Designing a minibinder for a PIN domain protein

How can a small protein cover a surface where greasy side chains lie among charged and polar ones? The greasy groups favor burial, while the others give up their water only at a cost. A largely helical site on a PIN domain-containing protein from Hyphomicrobiales poses this problem for a 68-residue minibinder. Every structure and binding outcome here is computed, not measured.

Target sequence: MSEEPSLLLDTCAMIFIANDSKIDPQASQEISDAAYDGRLYLSPMSAWEIGIGVAKGRLNLPIAPLDFVERFIERMSAKLSAISPAILIASSNLPGSPHGDPMDRILIATARALDMVLVTRDEPILRYSRNGHLRTLAC

Starting binder: QNELLLFLPGDFGKDFLEVFLKRYPTAELLSKKKVKVDGLTYSQYILRDPKGKIATINIFSEEDFARW

This is the structural model for those sequences.
């Protein structure tokens, strides 16, 4: 009877939750429901983003990046989304001319292929979703 | 299988619990206590939803969220 969509967190959303930063109350409600139902996902590409962010000094974590990602999955009862050649190739052919950031395109392609709602506060992604090619949840 | 175990940051965890109770107003509170896990203190809520699923929700209660 659950027809609620799965949620795919972008990297920023993961960090905001882990740091207990303020997020939109509606997003908090949807993320909480998804976590309870086993519908909360993150992408392996977010692990890459976190790793490079720490390596470049752009992100400060109290623990190693891999430990952070594994703890996030365990503590939030999250799941890793699939990454496949089909998803990666689809990221190059997205309808509606989304912006060119490869990470954003891969996340968009992942959410589209797996029928998920992408949780983000990235304005270019939110603007793209208005064309009907992607479902988003502003956090 | 029929159990969920969460460890949540303080404010997000309080929001989670509020959302849970709005969704399941007849949920049964089985236990509420403070616990220490790996040196971190949590407020632990053990709840049973109307379908019998057990949720253990640990809400981080320390002031230093950087360690979560």
């Amino acid at each position: 009877m659950s027809e609620e969509p799965s949620l795919l967190l972008d990297t920023c959303a993961m960090i905001f939750i882990a740091n207990d930063s303020k997020i939109d109350p509606q997003a908090s409600q949807e993320i909480s429901d998804a976590a309870y139902d086993g519908r909360l996902y993150l992408s392996p590409m977010s692990a890459w983003e976190i790793g490079i962010g720490v390596a470049k000094g752009r992100l400060n974590l109290p623990i190693a990046p891999l430990d952070f990602v594994e703890r996030f999955i365990e503590r939030m009862s999250a799941k890793l989304s699939a990454i496949s050649p089909a998803i990666l190739i689809a990221s190059s052919n997205l309808p509606g001319s989304p912006h060119g950031d490869p990470m954003d395109r891969i996340l968009i392609a992942t959410a589209r292929a797996l029928d998920m709602v992408l949780v983000t506060r990235d304005e270019p992604i939110l603007r793209y979703s208005r064309n009907g090619h992607l479902r988003t949840l502003a956090c | 299988q029929n159990e969920l175990l969460l460890f949540l940051p303080g404010d997000f965890g309080k929001d989670f619990l509020e959302v849970f109770l709005k969704r399941y107003p007849t949920a049964e509170l089985l236990s509420k206590k403070k616990v220490k896990v790996d040196g971190l203190t949590y407020s632990q809520y053990i709840l049973r939803d109307p379908k019998g699923k057990i949720a253990t929700i640990n809400i981080f209660s320390e002031e230093d969220f950087a360690r979560w």

Each mutant is made from the best design so far and compared with it. Replacements are always in the binder, and target residues are marked as such.

1. Binder R23, in the first helix, forms salt bridges with target D33 and D37. What does R23A do? Result: Predicted affinity falls sharply, and the model cannot place the binder reliably. Alanine has neither the charge nor the reach to pair with these acids, which suggests that the salt bridges are an important anchor.

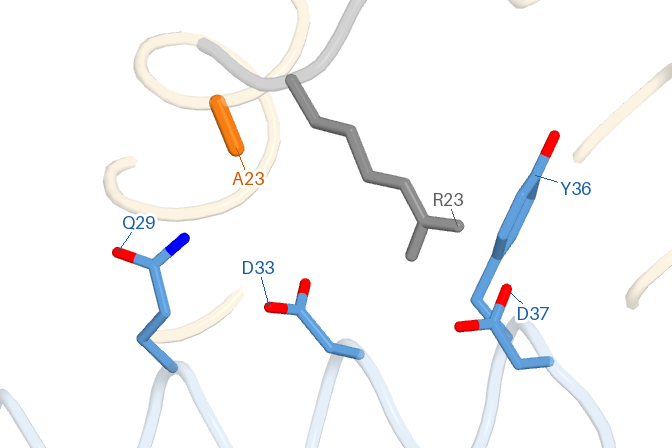
R23A near target Q29, D33, Y36 and D37, with the old side chain gray, the new one orange and target residues blue. Throughout, dashed lines are the polar contacts of just the one model drawn; only those that persist from model to model count as bonds in the text.

2. Binder F12, in the first helix, nestles among target I17, I23, I31 and M76, while the terminal W68 lies against target A18, R75 and M76. How do F12Q and W68D fare together? Result: The pair is predicted to be very harmful, and no dependable binding geometry emerges. Polar glutamine probably suits the hydrophobic patch poorly, though its effect cannot be separated from that of W68D.

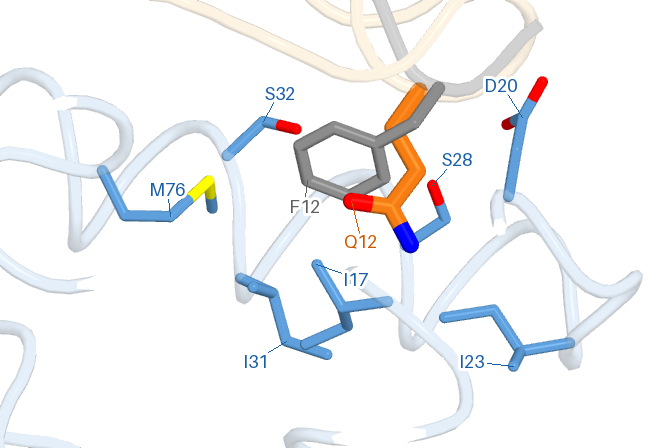
F12Q, with target residues including I17, I23, I31 and M76.

3. Binder L8, in the first strand, touches target M76, part of the patch around binder F12. What follows from L8Y with F12I? Result: The mutant is far less likely to bind, by the model, and its placement is uncertain. Isoleucine is hydrophobic, but its branched shape may not substitute for a flat ring. The larger tyrosine could also interfere.

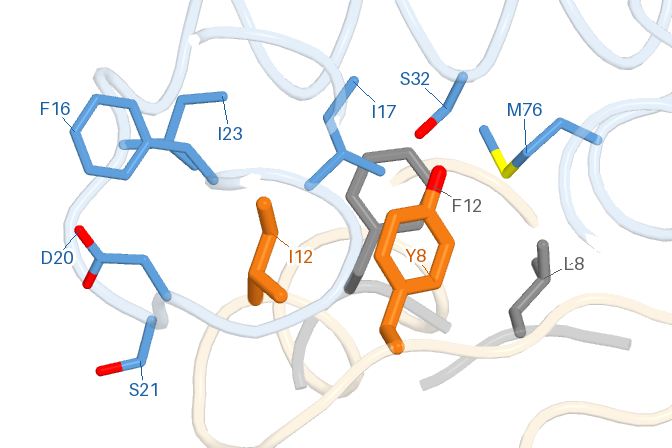
F12I and L8Y, with target residues including I17, D20, I23 and M76.

4. Binder F20, in the first helix, rests against target Y36. What if F12I, at the hydrophobic patch, is paired with F20W instead? Result: Predicted affinity drops steeply, again without a trustworthy complex. All three mutants lacking F12 fare badly, which points to that ring, although each carries a second replacement.

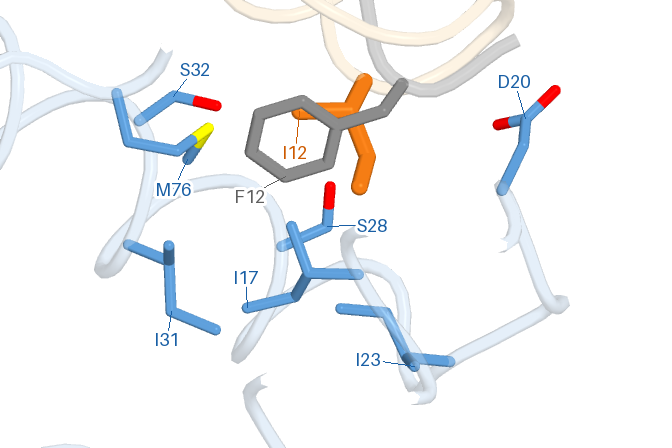
F12I, with target residues including I17, I23, I31 and M76.

5. Binder D11, early in the first helix, hydrogen-bonds through its backbone to target D20, and the two acidic side chains lie close together. What is the effect of D11R? Result: It is predicted to boost binding greatly and is carried forward. R11 keeps the backbone bond and adds a hydrogen bond to the backbone of target D20. Nearby, binder P9 takes over from F12 in touching target I17. Relief of charge repulsion is the likely main benefit.

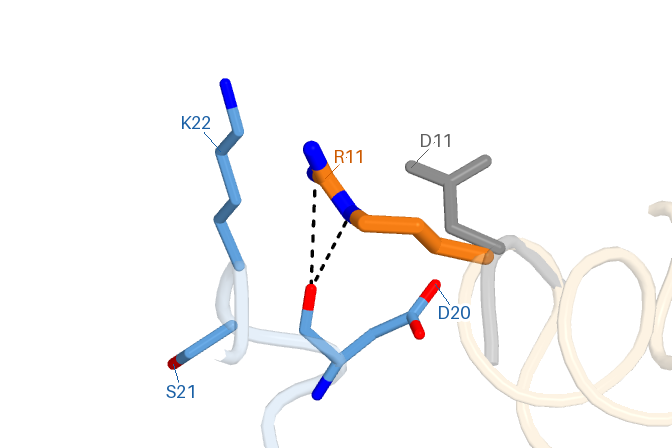
D11R beside target D20, S21 and K22.

6. Binder R23 pairs with target D33 and D37, and A55, in the binder's fourth strand, only grazes target Y36. With R11 in place, what do R23A and A55K do? Result: They are predicted to diminish binding severely, leaving no reliable arrangement to inspect. Losing the salt bridges could account for this, as in the first mutant, so little can be learned about A55K.

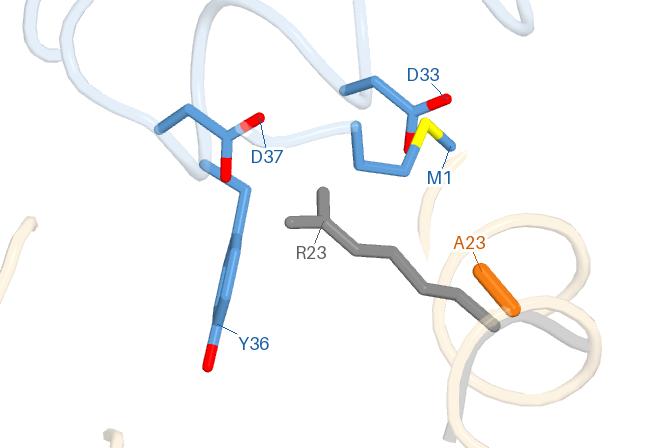
R23A laid onto the earlier design's pose, near target D33, Y36 and D37.

7. Binder L6, in the first strand, contacts target M76 and S77, and G10, at the start of the first helix, makes a backbone hydrogen bond to target D20. How do L6F and G10P fare? Result: Predicted affinity rises, and both are kept. F6 holds the old contacts and also reaches target A35 and Y36. P10, lacking a backbone NH, loses the bond and only brushes target D20. The ring's wider reach plausibly outweighs that loss, though proline may also help by stiffening the start of the helix.

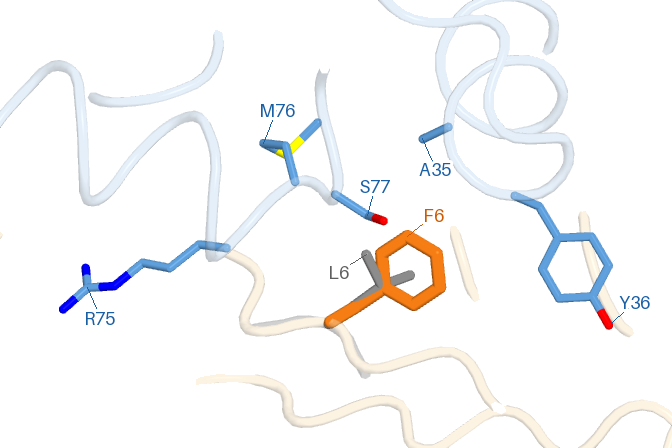
L6F among target A35, Y36, R75, M76 and S77.

8. Binder F60, in the fourth strand, now leans on target R75, and binder W68 touches target A18, F68, F72 and R75. What happens with F60M and W68Q? Result: The pair is predicted to be helpful and joins the best design so far. Neither new side chain keeps a lasting hold on the target. Binder R11 gains contact with target K22, while binder F12 loses target I23. These contacts do not explain the improvement, but the two aromatic residues appear dispensable.

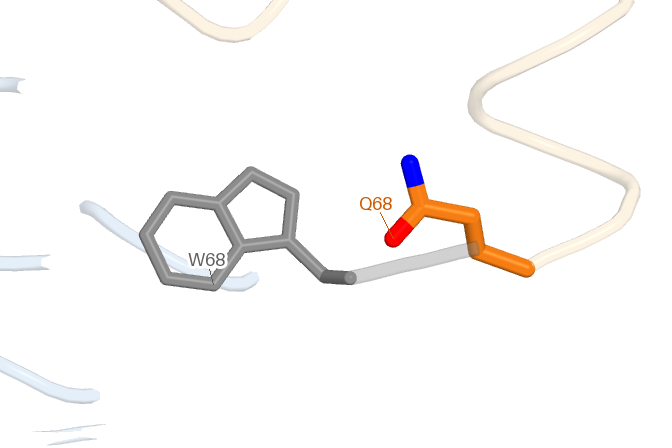
W68Q, with the old binder laid onto the new pose and no target residue close enough to draw.

9. Binder P9, in the loop before the first helix, touches target D20, and F65, in the second helix, covers target N19 and D20. What do P9M and F65H do? Result: By the model, the mutant is much less likely to bind. M9 still meets target D20, but H65 hardly reaches either partner, and binder F12 loses target I17. A looser loop, the smaller and more polar ring, or both may be responsible.

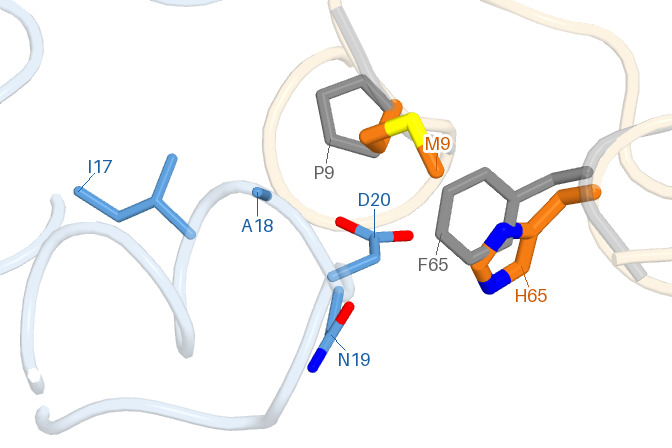
P9M and F65H near target I17, A18, N19 and D20.

10. Binder F7, in the first strand, lies against target R75, and their backbones share a hydrogen bond. What if F7W is combined with P9Y, at the loop position touching target D20? Result: Predicted affinity falls. W7 preserves both interactions, and Y9 reaches target A18 and R75 as well as D20. However, binder F12 loses target I17 and binder F65 loses target N19, so the added bulk or the missing proline may unsettle neighboring contacts.

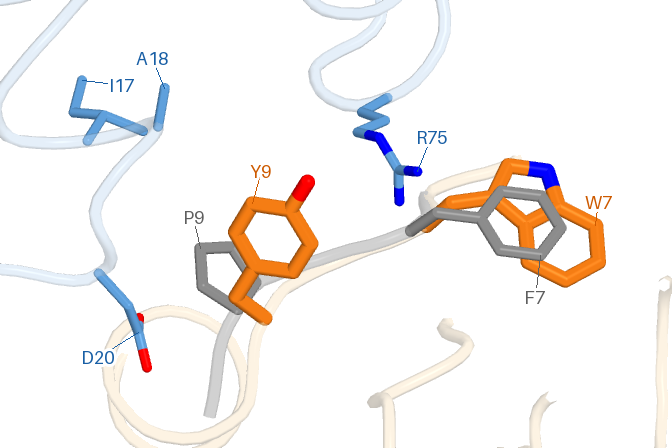
P9Y and F7W with target I17, A18, D20 and R75.

11. Binder L5, in the first strand, makes only glancing contact with target E74 and R75. What does L5W change? Result: It is predicted to be harmless but brings no clear gain, and it is not kept. The W5 backbone hydrogen-bonds to target S77, and binder K53 to the backbone of target Y36. The large ring itself seems to find nothing useful to cover.

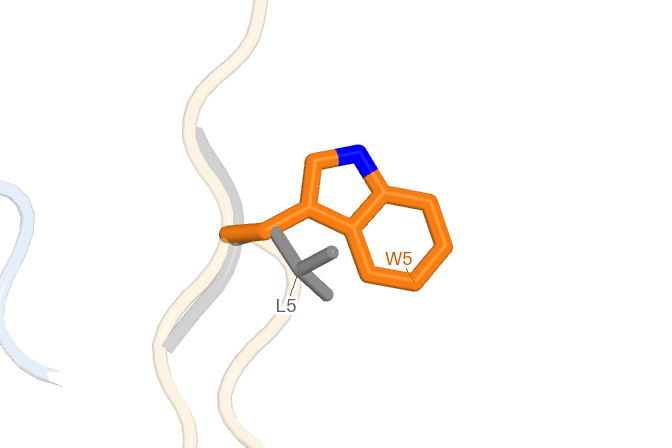
L5W, with no target residue close enough to draw.

12. Binder R11 hydrogen-bonds with target D20 and touches target K22, while K53, in the fourth strand, lies along target Y36. How do R11N and K53R fare? Result: Predicted affinity is about unchanged, so the best design so far stands. N11 bonds to target D20 through both backbone and side chain, and R53 stays against target Y36. This suggests that a neutral hydrogen-bonding residue can serve at position 11.

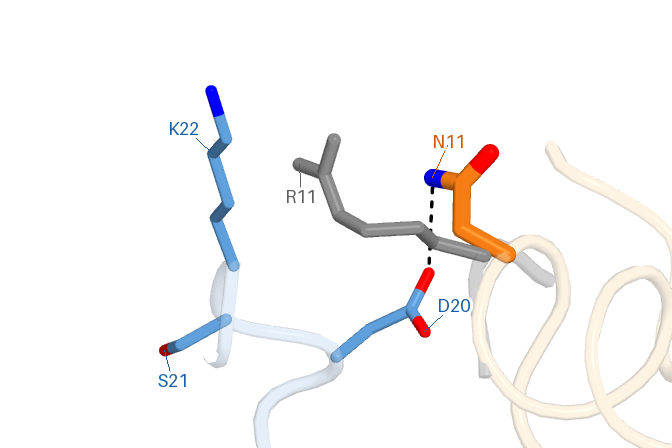
R11N beside target D20, S21 and K22.

13. Binder E18, in the first helix, has no regular partner on the target, whereas binder F65 covers target N19 and D20. What comes of E18K with F65Y? Result: The pair is predicted to be harmful. Y65 keeps those contacts and even adds hydrogen bonds to the backbone of target A18, N19 and D20, so the contacts do not explain the decline. Stripping water from the hydroxyl may be costly, or the charge reversal at position 18 may matter.

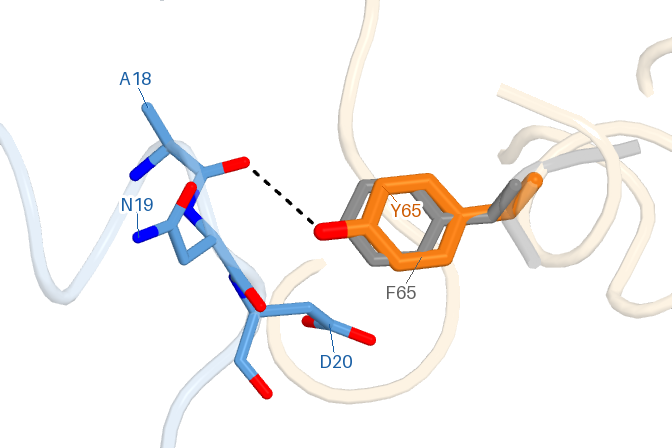
F65Y next to target A18, N19 and D20.

14. Binder L5 skims target E74 and R75, and binder F12 now sits against target I17, I31 and M76. What do L5E and F12W do? Result: They are predicted to diminish binding. W12 additionally touches target I23 and S28, while E5 remains peripheral. Tryptophan may crowd the patch, or glutamate may be unwelcome near target E74, but the contacts establish neither.

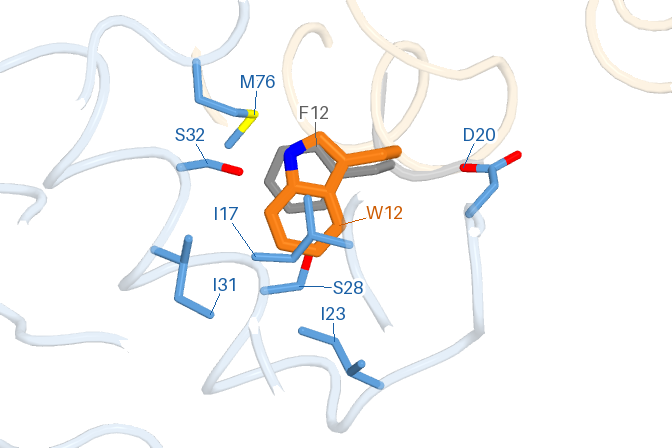
F12W, with target residues including I17, I23, S28, I31 and M76.

15. Binder F16, in the first helix, touches target S32, and Y24, in the following loop, touches target Y36. What is the effect of F16L with Y24I? Result: Predicted affinity falls a long way. Both new residues keep those partners, but binder F6 loses target Y36. Despite new contacts elsewhere, the smaller side chains probably support the aromatic cluster around target Y36 less well.

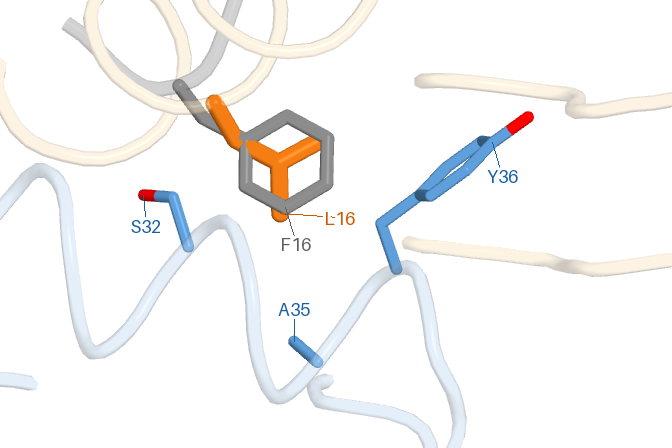
F16L near target S32, A35 and Y36.

16. Suppose F16L, facing target S32, is instead paired with Y24E, which puts an acid where tyrosine meets target Y36. What happens? Result: This mutant is also far less likely to bind, by the model. L16 still touches target S32, but E24 scarcely reaches target Y36, and binder F6 and K53 both lose that ring. Since both mutants change positions 16 and 24, either lost aromatic could be the cause.

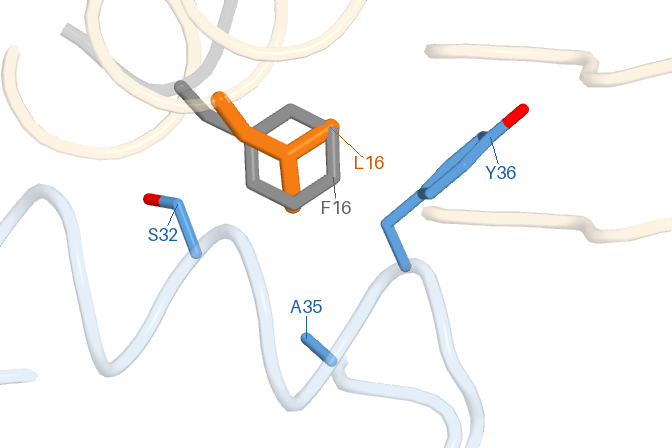
F16L, shown with target S32, A35 and Y36.

17. Binder L4, in the first strand, contacts target Y36, and V19, in the first helix, lies against the polar target residues Q29 and S32. How do L4V and V19N fare? Result: They are predicted to boost binding, and both are carried forward. V4 still touches target Y36. Binder N19 keeps valine's contacts and adds hydrogen bonds with target S28, Q29 and S32, while binder K53 regains its bond to the backbone of target Y36. Matching a polar surface with an amide is a likely reason, although L4V may contribute.

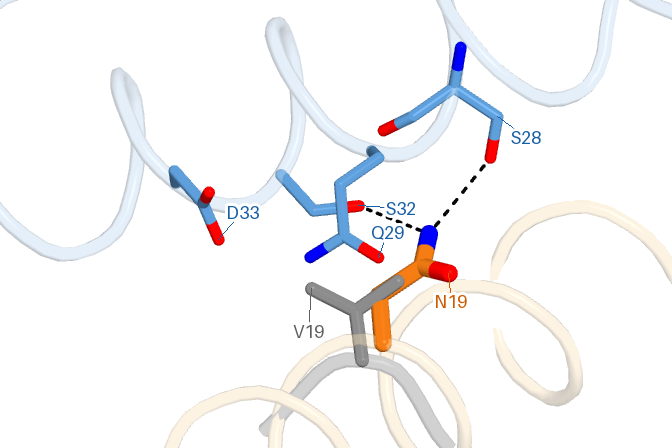
V19N facing target S28, Q29, S32 and D33.

18. Binder F6 spans target A35, Y36, M76 and S77, and binder R11 engages target D20 and K22. What do F6E and R11Q do? Result: The pair is predicted to be very harmful and is not kept. E6 loses the ring's contacts and merely grazes target R75, whose backbone bond with binder F7 disappears. Q11 retains only its backbone bond to target D20. Because a neutral amide was tolerated at position 11 earlier, the charge placed on a hydrophobic surface by F6E is the likelier cause.

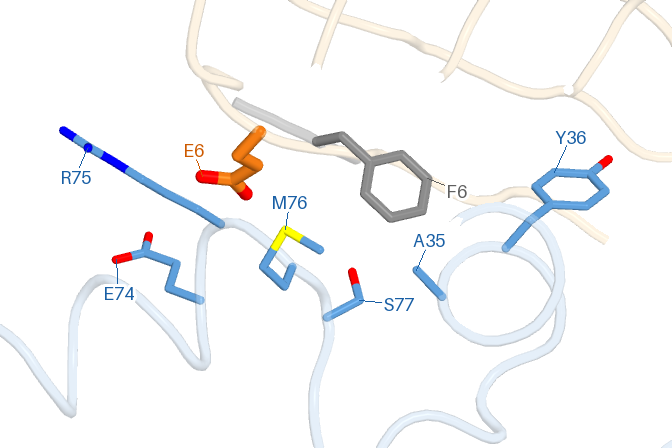
F6E, with target residues including A35, Y36, R75, M76 and S77.

The best design overall is mutant 17, which carries L4V, L6F, G10P, D11R, V19N, F60M and W68Q. By the model, it is far more likely to bind than the starting design, and its interface is predicted with confidence.

Final binder: QNEVLFFLPPRFGKDFLENFLKRYPTAELLSKKKVKVDGLTYSQYILRDPKGKIATINIMSEEDFARQ

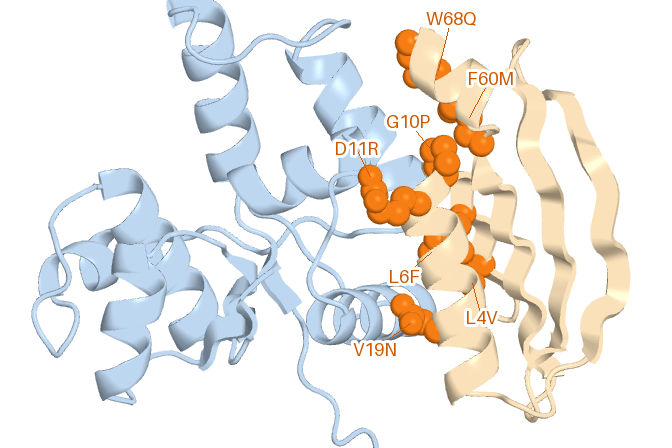
The whole final complex, with the target pale blue, the binder pale orange and side chains that differ from the start as orange spheres.

The predictions favor a binder with aromatic rings over the target's hydrophobic surfaces. Phenylalanine at position 12 fits among target I17, I23, I31 and M76, and phenylalanine at 6 bridges target Y36 and M76, next to the backbone bond between binder F7 and target R75. Binder F16, F20 and Y24 line the target helix at S32 and Y36, while binder D49 and K53 hydrogen-bond to that tyrosine. Proline at 9 and phenylalanine at 65 are favored beside target D20.

Around these rings, the predictions favor matched polar groups: arginine at 23 for target D33 and D37, arginine or perhaps asparagine at 11 for target D20, and asparagine at 19 for target S28, Q29 and S32. They argue against removing binder R23, placing an acid at 6 or 11, replacing F12, or giving up the rings at 16 and 24 together. The evidence is most direct for positions 11 and 23, where single replacements isolate the effect. Added bulk and extra contacts alone do not reliably raise predicted affinity.